# Interface mutations in a nanobody designed against a DUF2188 protein

The target was a DUF2188 domain-containing protein from Bradyrhizobium.

Target sequence: MAGVQYFVTRYKGQWAVSLKDVYSGPYATEQEAIGVAVESAHEQGQAGNDAQVLVQGHDNRFRSEWVYGCDPYPPG

Starting nanobody, numbered sequentially: QVQLQESGGGLVQAGGSLRLSCAASGNIDPGSMMGWYRQAPGKEREFVAGIFHRGLLFYADSVKGRFTISRDNAKNTVYLQMNSLKPEDTAVYYCAVYDLVTNSFKGEADYWGQGTQVTVSS

Backbone model:
């Protein structure tokens, strides 16, 4: 089963959700961007795909934020 | 089996607006994205905008701020509102449905419409 990875990132001075080199946004806050990414990742998981959300930290490294099948929806 | 029927194309003066519609028949997998591509004469087909069932959306940089994609899930229809049109927006616009996991944004899709012509005169 193939997987989908959503990256919440800083993009042109704002927050964005990145998927396969395209961007959704801008979003005013990191939490807003995470929310829309998780909603979409959850929909992918319900359709039978592995899905997760990763978030860019201030060190430009990505951390796992939410994983379908491991973390609750909606996120608490 | 999915069939896509585009409508709303035409001729418009620069600065004008058009609204494209794409009605899908059949079942679209919930994880699939619906969207729009365009192809100008002598150019490769390029991504314009896409939207997931739950509303997450993406735009090509060239249209961001001018085009708005939206979706009516009850009608299984996506729309592309095109404002502030420029002559370089002239192209055949194709509706597409694709599985994001297996397709790139560079013209790979599970289903394509026949296309609708948009012509923007100066």
């Amino acid at each position: 089963m193939a997987g989908v990875q959503y990256f919440v990132t800083r993009y042109k001075g704002q927050w964005a959700v990145s998927l396969k080199d395209v961007y959704s946004g801008p979003y005013a806050t990191e939490q807003e961007a995470i929310g829309v990414a998780v909603e979409s990742a959850h929909e992918q998981g319900q359709a039978g795909n592995d899905a997760q959300v990763l978030v860019q930290g201030h060190d430009n490294r990505f951390r796992s934020e939410w994983v379908y099948g491991c973390d609750p929806y909606p996120p608490g | 089996q999915v069939q896509l029927q585009e409508s709303g194309g035409g001729l418009v003066q620069a600065g004008g607006s058009l609204r494209l519609s794409c009605a899908a028949s059949g079942n679209i997998d919930p994880g699939s994205m619906m969207g729009w591509y365009r192809q100008a004469p002598g150019k490769e087909r390029e991504f314009v905008a896409g939207i997931f069932h739950r509303g997450l959306l993406f735009y090509a940089d060239s249209v961001k701020g001018r085009f708005t994609i939206s979706r009516d899930n009850a009608k299984n229809t996506v729309y592309l509102q095109m404002n502030s049109l420029k002559p370089e927006d002239t192209a055949v616009y194709y509706c597409a449905v694709y599985d994001l996991v297996t397709n790139s944004f560079k013209g790979e899709a599970d289903y394509w419409g026949q296309g609708t012509q948009v012509t923007v005169s100066s």

All structures and changes in binding described here were predicted, not measured.

## CDR3 and the target surface around Lys20

Leu100→Pro in the binder's CDR3 made predicted binding much stronger. Leucine had rested against target Leu19 and Lys20, whereas proline met Val4 and kept the backbone hydrogen bond to Lys20. Binder Phe105 also gained contact with target Leu19. Proline's constrained ring may have favored a loop shape suited to these hydrophobic strand residues. This variant became the parent.

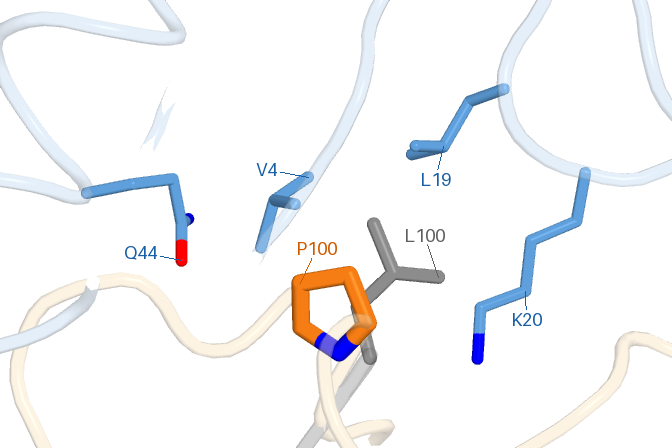
Leu100→Pro near target Val4, Leu19 and Lys20, with the old side chain gray, the new one orange and target residues blue. These views use one predicted model apiece and draw its polar contacts as dashes; the text goes by what most predictions agree on, which may be fewer bonds.

With Asn103→Thr, Phe105→Leu and Lys106→Gly in CDR3, predicted affinity fell sharply. Thr103 preserved a backbone hydrogen bond to target Lys20, and position 106 remained peripheral. Leu105, however, reached only target Val22, where phenylalanine had also covered Leu19 and Lys20. This lost packing may have contributed, as may glycine's flexibility. The parent was kept.

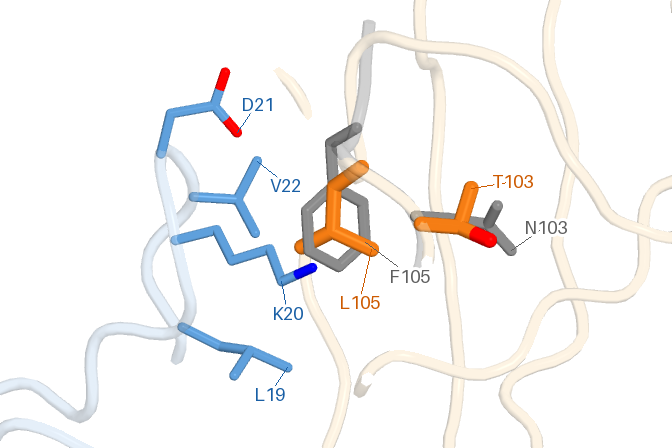
Phe105→Leu and Asn103→Thr beside target Leu19, Lys20, Asp21 and Val22.

Combining Pro30→Ser in CDR1, His53→Phe in CDR2 and Phe105→Leu was expected to hurt binding, and the variant was dropped. Ser30 and Phe53 only grazed the target helix, apparently offering little compensation as Leu105 again lost target Leu19 and Lys20.

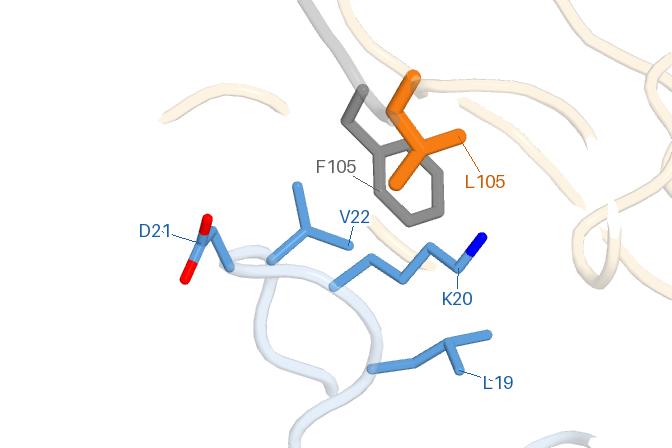
Phe105→Leu with target Leu19, Lys20, Asp21 and Val22.

## The target helix and neighboring strands

The CDR2 mutations Phe52→His, His53→Asn, Leu56→Phe and Leu57→Thr were predicted to impair binding severely and were not retained. The variant could not be placed reliably on the target. In the parent, Phe52 touched target Leu19, and Leu56 lay against target Tyr6, Val36 and Ser40, so added polarity at 52 or bulk at 56 may have disturbed the fit.

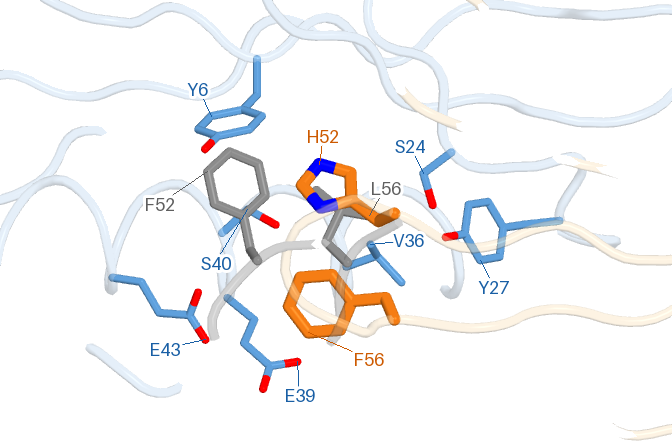
Leu56→Phe and Phe52→His near target Tyr6, Val36, Ser40 and Glu43.

A variant carrying Phe52→Tyr, Arg54→Lys and Phe105→Tyr was expected to be a much weaker binder, leaving the parent unchanged. Its binding geometry was uncertain, so contacts could not explain the result. Both phenylalanines had adjoined target Leu19, where hydroxyl groups might be costly to bury. Binder Arg54 had lain along target Glu39 and Glu43 and hydrogen-bonded to His42.

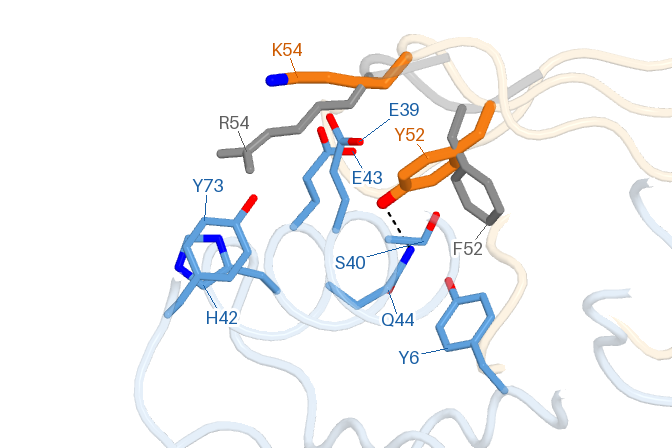
Phe52→Tyr and Arg54→Lys near target Tyr6, Glu39, His42 and Glu43.

Phe58→Thr in CDR2, together with Pro100→Gln, Val101→Ala and Phe105→Asp, made predicted binding far weaker, and the set was discarded. No dependable complex emerged. The mutations shrank or made polar the side chains covering target Val4, Leu19, Val22 and Tyr23, plausibly removing much of the hydrophobic interface.

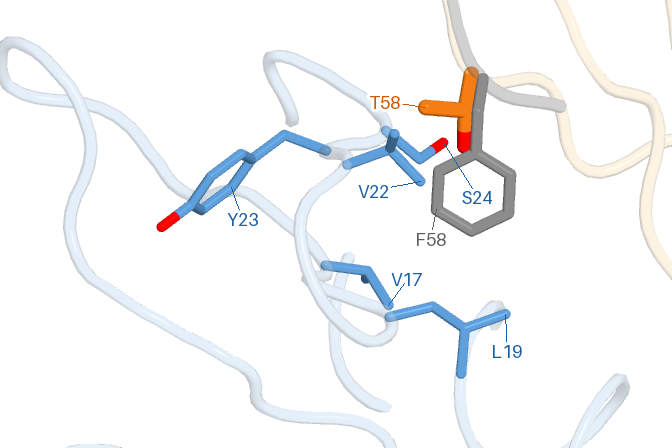
Phe58→Thr, overlaid on the parent's pose, with target Leu19, Val22, Tyr23 and Ser24.

With Phe52→Val, His53→Phe and Arg54→Glu, predicted affinity rose. Histidine had only brushed target Glu43, but Phe53 lay along Glu43, Gln44 and Ala47 of the helix. Val52 made only light contacts, and Glu54 gave up arginine's interactions. Binder Met33 and Tyr98 gained target Val22 and Lys20, respectively, while binder Leu56 lost its helix contacts and Pro100 its hydrogen bond.

An aromatic ring can cover alanine and the aliphatic portions of polar side chains. Because Phe53 had not packed this way in the earlier variant, its fit probably depended on the accompanying mutations. All three were carried forward.

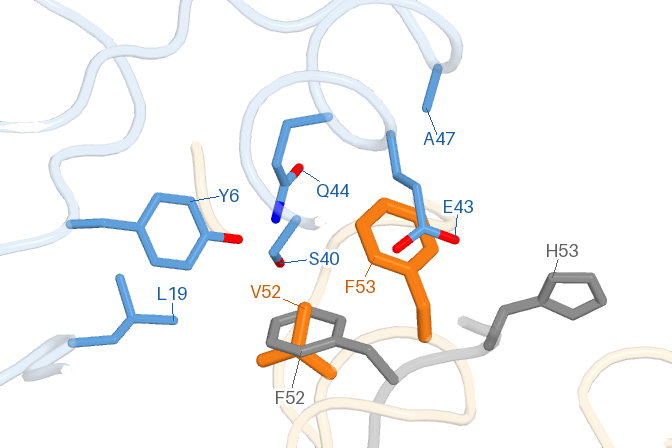
Phe52→Val and His53→Phe with target Leu19, Glu43, Gln44 and Ala47.

Met33→Phe in CDR1, Gly55→Thr in CDR2, Asn103→Thr and Phe105→Leu were together predicted to improve binding. Phe33 kept methionine's contact with target Val22 and added Lys20. Thr55 supplied a hydrogen bond to target Glu43, while Thr103 stayed marginal. In this parent Phe105 merely skimmed target Asp21, whereas Leu105 settled against Lys20 and Val22 and formed a backbone-to-backbone hydrogen bond with Lys20.

The value of Leu105 therefore seemed to depend on context, although no single mutation could be credited. This variant became the parent.

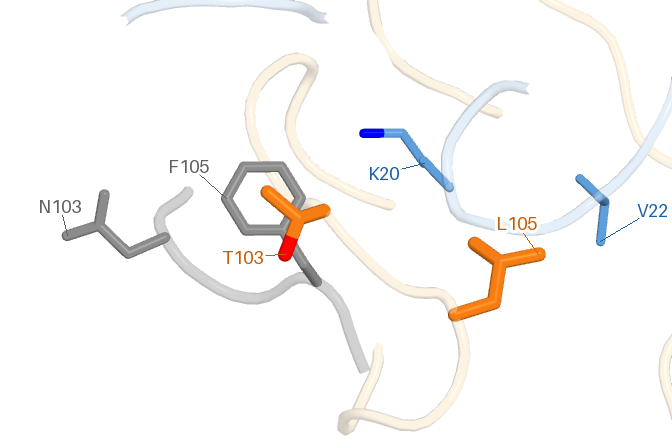
Phe105→Leu and Asn103→Thr near target Lys20 and Val22, with the previous binder overlaid on the new pose.

## The target segment from Leu19 to Ser24

Phe53→Gly, Phe58→Leu and Val101→Ala were expected to hurt binding greatly and were not adopted. Glycine gave up the ring's packing against target Glu43 and Gln44. Leu58 still met target Val22, Tyr23 and Ser24 but no longer reached Leu19. New helix contacts from binder Glu54 and Thr55 apparently did not offset these losses.

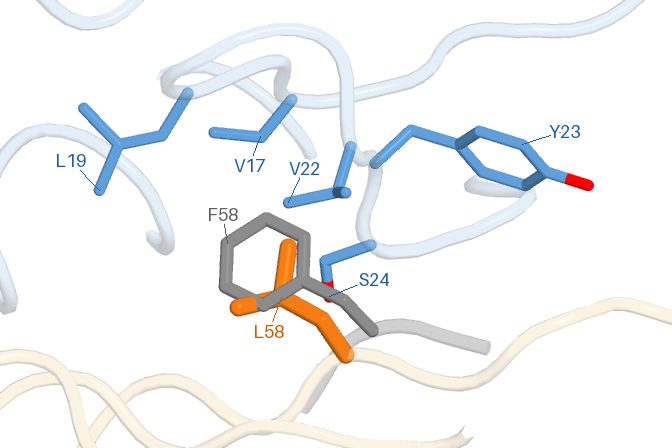
Phe58→Leu beside target Leu19, Val22, Tyr23 and Ser24.

After Gly31→Glu, Phe58→Ile and Tyr98→Arg, one in each CDR, predicted affinity fell steeply, and the parent stood. The modelled arrangement was unreliable. Possible causes included losing the ring at 58, crowding the backbone hydrogen bond from Gly31 to target Gln44, and placing a positive charge near target Lys20.

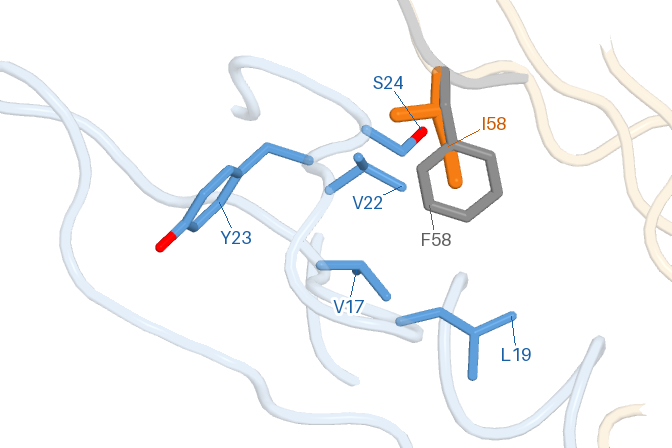
Phe58→Ile, overlaid on the parent's pose, with target Leu19, Val22, Tyr23 and Ser24.

Thr103→Trp in CDR3 left predicted binding essentially unchanged. The indole packed against target Leu19 and Lys20, where threonine had made only glancing contact with Lys20 and Asp21. However, binder Phe33 lost its packing with target Lys20, and Asp99 and Pro100 lost their backbone hydrogen bonds to it. Gains and losses may have cancelled, and Thr103 was kept.

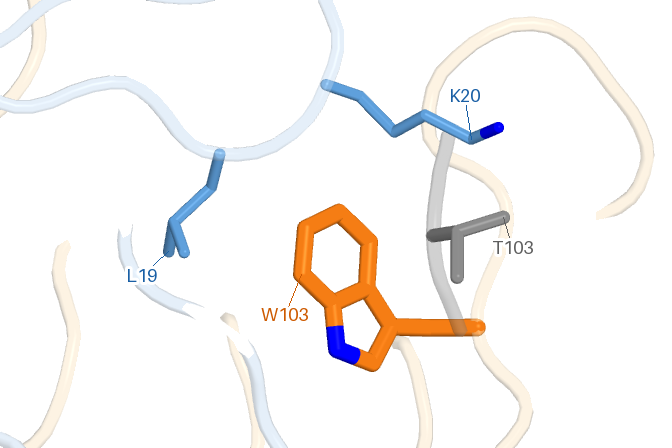
Thr103→Trp near target Leu19 and Lys20, with the parent overlaid on the new pose.

Phe58→Trp alone was predicted to impair binding severely, so phenylalanine stayed. The variant had no well-defined binding mode. Phenylalanine had spanned target Leu19, Val22, Tyr23 and Ser24, and the larger indole may not have fitted there, suggesting that shape mattered beyond aromatic character.

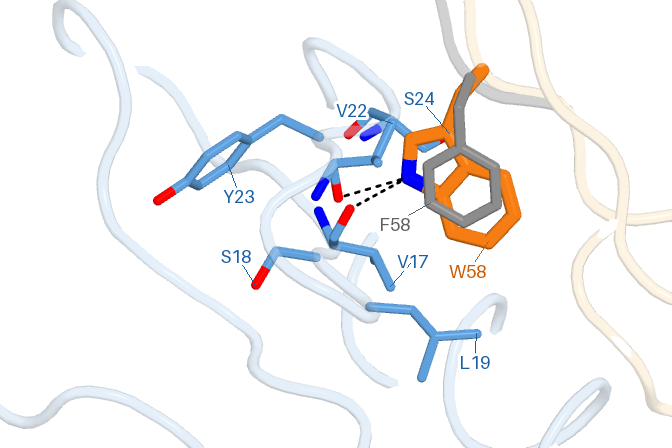
Phe58→Trp with target Val17, Leu19, Val22, Tyr23 and Ser24.

The variant with Phe58→Leu, Asp99→Asn, Pro100→Val and Val101→Ala was expected to be a far weaker binder and was set aside. Leu58 again fell short of target Leu19. Binder positions 99, 100 and 105 lost backbone hydrogen bonds to target Lys20, and Ala101 lost contact with target Gly3. Changes in either CDR could have been responsible.

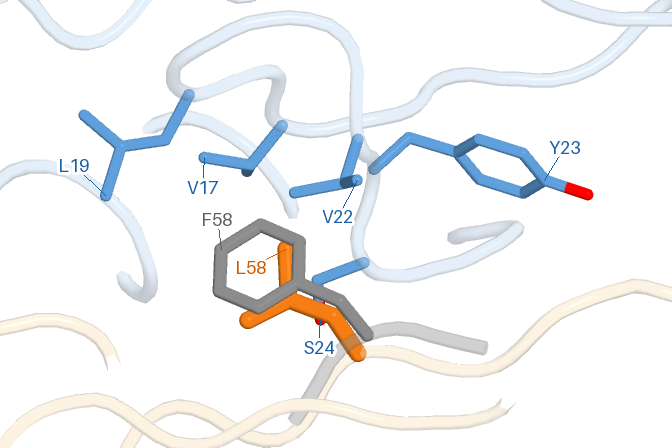
Phe58→Leu among target Val17, Leu19, Val22, Tyr23 and Ser24.

## The base of CDR3 and the tip of CDR2

Tyr98→Ala, near the start of CDR3, made predicted binding stronger. Tyrosine had leaned on target Lys20, whereas alanine made no persistent contact. Binder Phe33, Asp99 and Pro100 also lost interactions with that lysine, but Pro100 gained packing with target Val4 and Leu19, and Val101 with Val4. Removing the ring may have let the loop settle onto this hydrophobic surface. The mutation was carried forward.

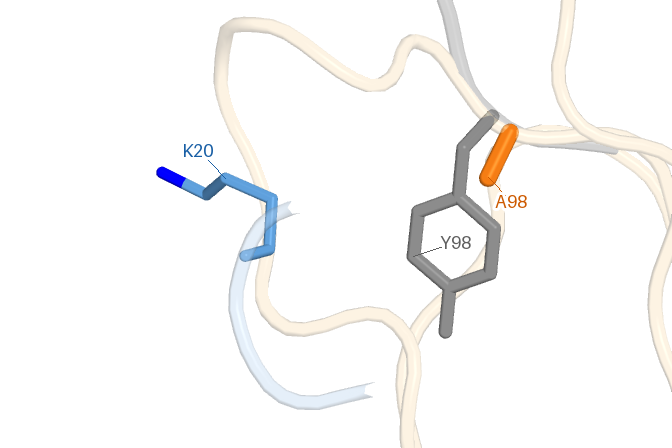
Tyr98→Ala beside target Lys20.

With Phe53→Trp, predicted affinity fell sharply, and the parent was retained. Tryptophan kept target Glu43 and Ala47 but lost Gln44. Hydrogen bonds from binder Thr55 to target Glu43 and from binder Asp29 to target Asn49 also disappeared, suggesting that the larger ring displaced nearby loops.

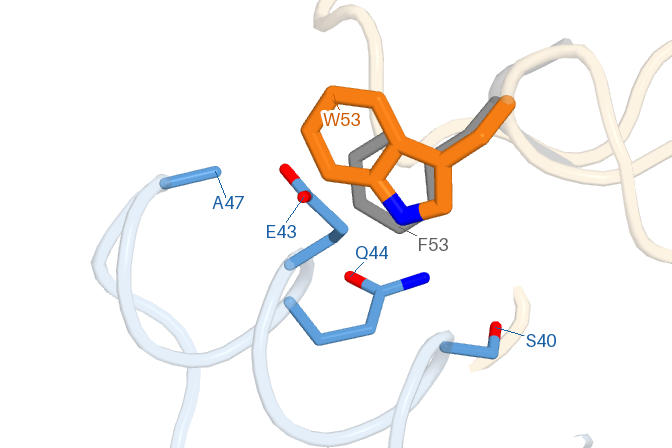
Phe53→Trp with target Ser40, Glu43, Gln44 and Ala47.

Phe53→Val, Leu56→Ile, Pro100→Thr and Leu105→Phe were expected to hurt binding greatly and were rejected. No trustworthy placement was obtained, leaving the cause unresolved. Each replaced residue had packed against the target, including Leu56 against Tyr6 and Ser24, and the β-branched replacements may have fitted those sites poorly.

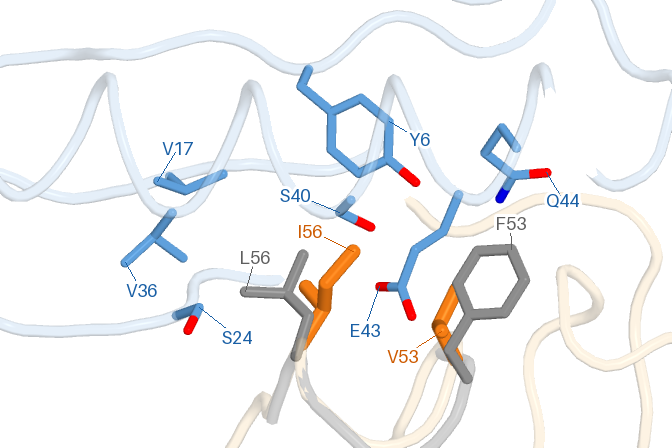
Leu56→Ile and Phe53→Val, overlaid on the parent's pose, with target Tyr6, Ser24, Glu43 and Gln44.

## The interface as a whole

The best design carried Met33→Phe, Phe52→Val, His53→Phe, Arg54→Glu, Gly55→Thr, Tyr98→Ala, Leu100→Pro, Asn103→Thr and Phe105→Leu. Its interface was modelled with confidence, and its predicted binding was far stronger than that of the starting nanobody.

Final sequence: QVQLQESGGGLVQAGGSLRLSCAASGNIDPGSFMGWYRQAPGKEREFVAGIVFETLLFYADSVKGRFTISRDNAKNTVYLQMNSLKPEDTAVYYCAVADPVTTSLKGEADYWGQGTQVTVSS

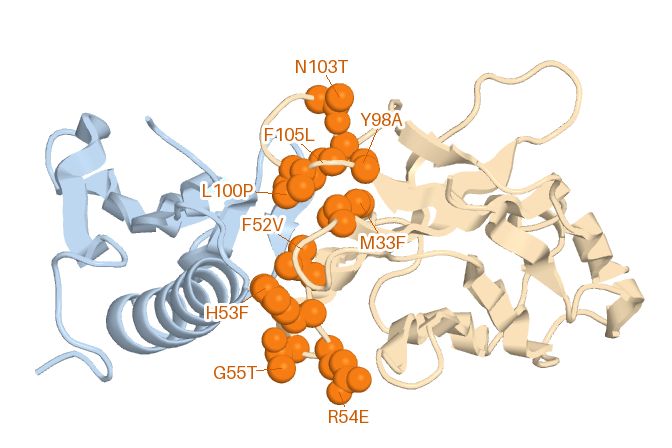
The final complex, with the target pale blue, the binder pale orange and side chains that differ from the start as orange spheres.

The predictions favored closely fitted hydrophobic side chains over the target's strands. Binder Phe58 covered target Leu19 and Val22 through Ser24, supported by binder Phe33, Leu56, Leu105 and framework Phe47. In CDR3, single mutations supported a rigid proline at 100 and a small residue at 98, with Pro100 and Val101 meeting target Val4. Against the target helix, the favored combination included Phe53 for packing and Thr55 for hydrogen bonding.

Polar contacts completed the modelled interface, including backbone hydrogen bonds from binder Gly31, Leu57 and Val101 to target Gln44, Ser24 and Lys20, respectively. Binder residues 104–106 hydrogen-bonded to target Asp21, and framework Asp61 formed a salt bridge with target Lys12.

The predictions disfavored tryptophan at binder positions 53 and 58 and gave no reward for extra bulk at 103. Every variant that replaced Phe58 or Pro100, or shrank Phe53, had much weaker predicted binding, although most carried other mutations as well.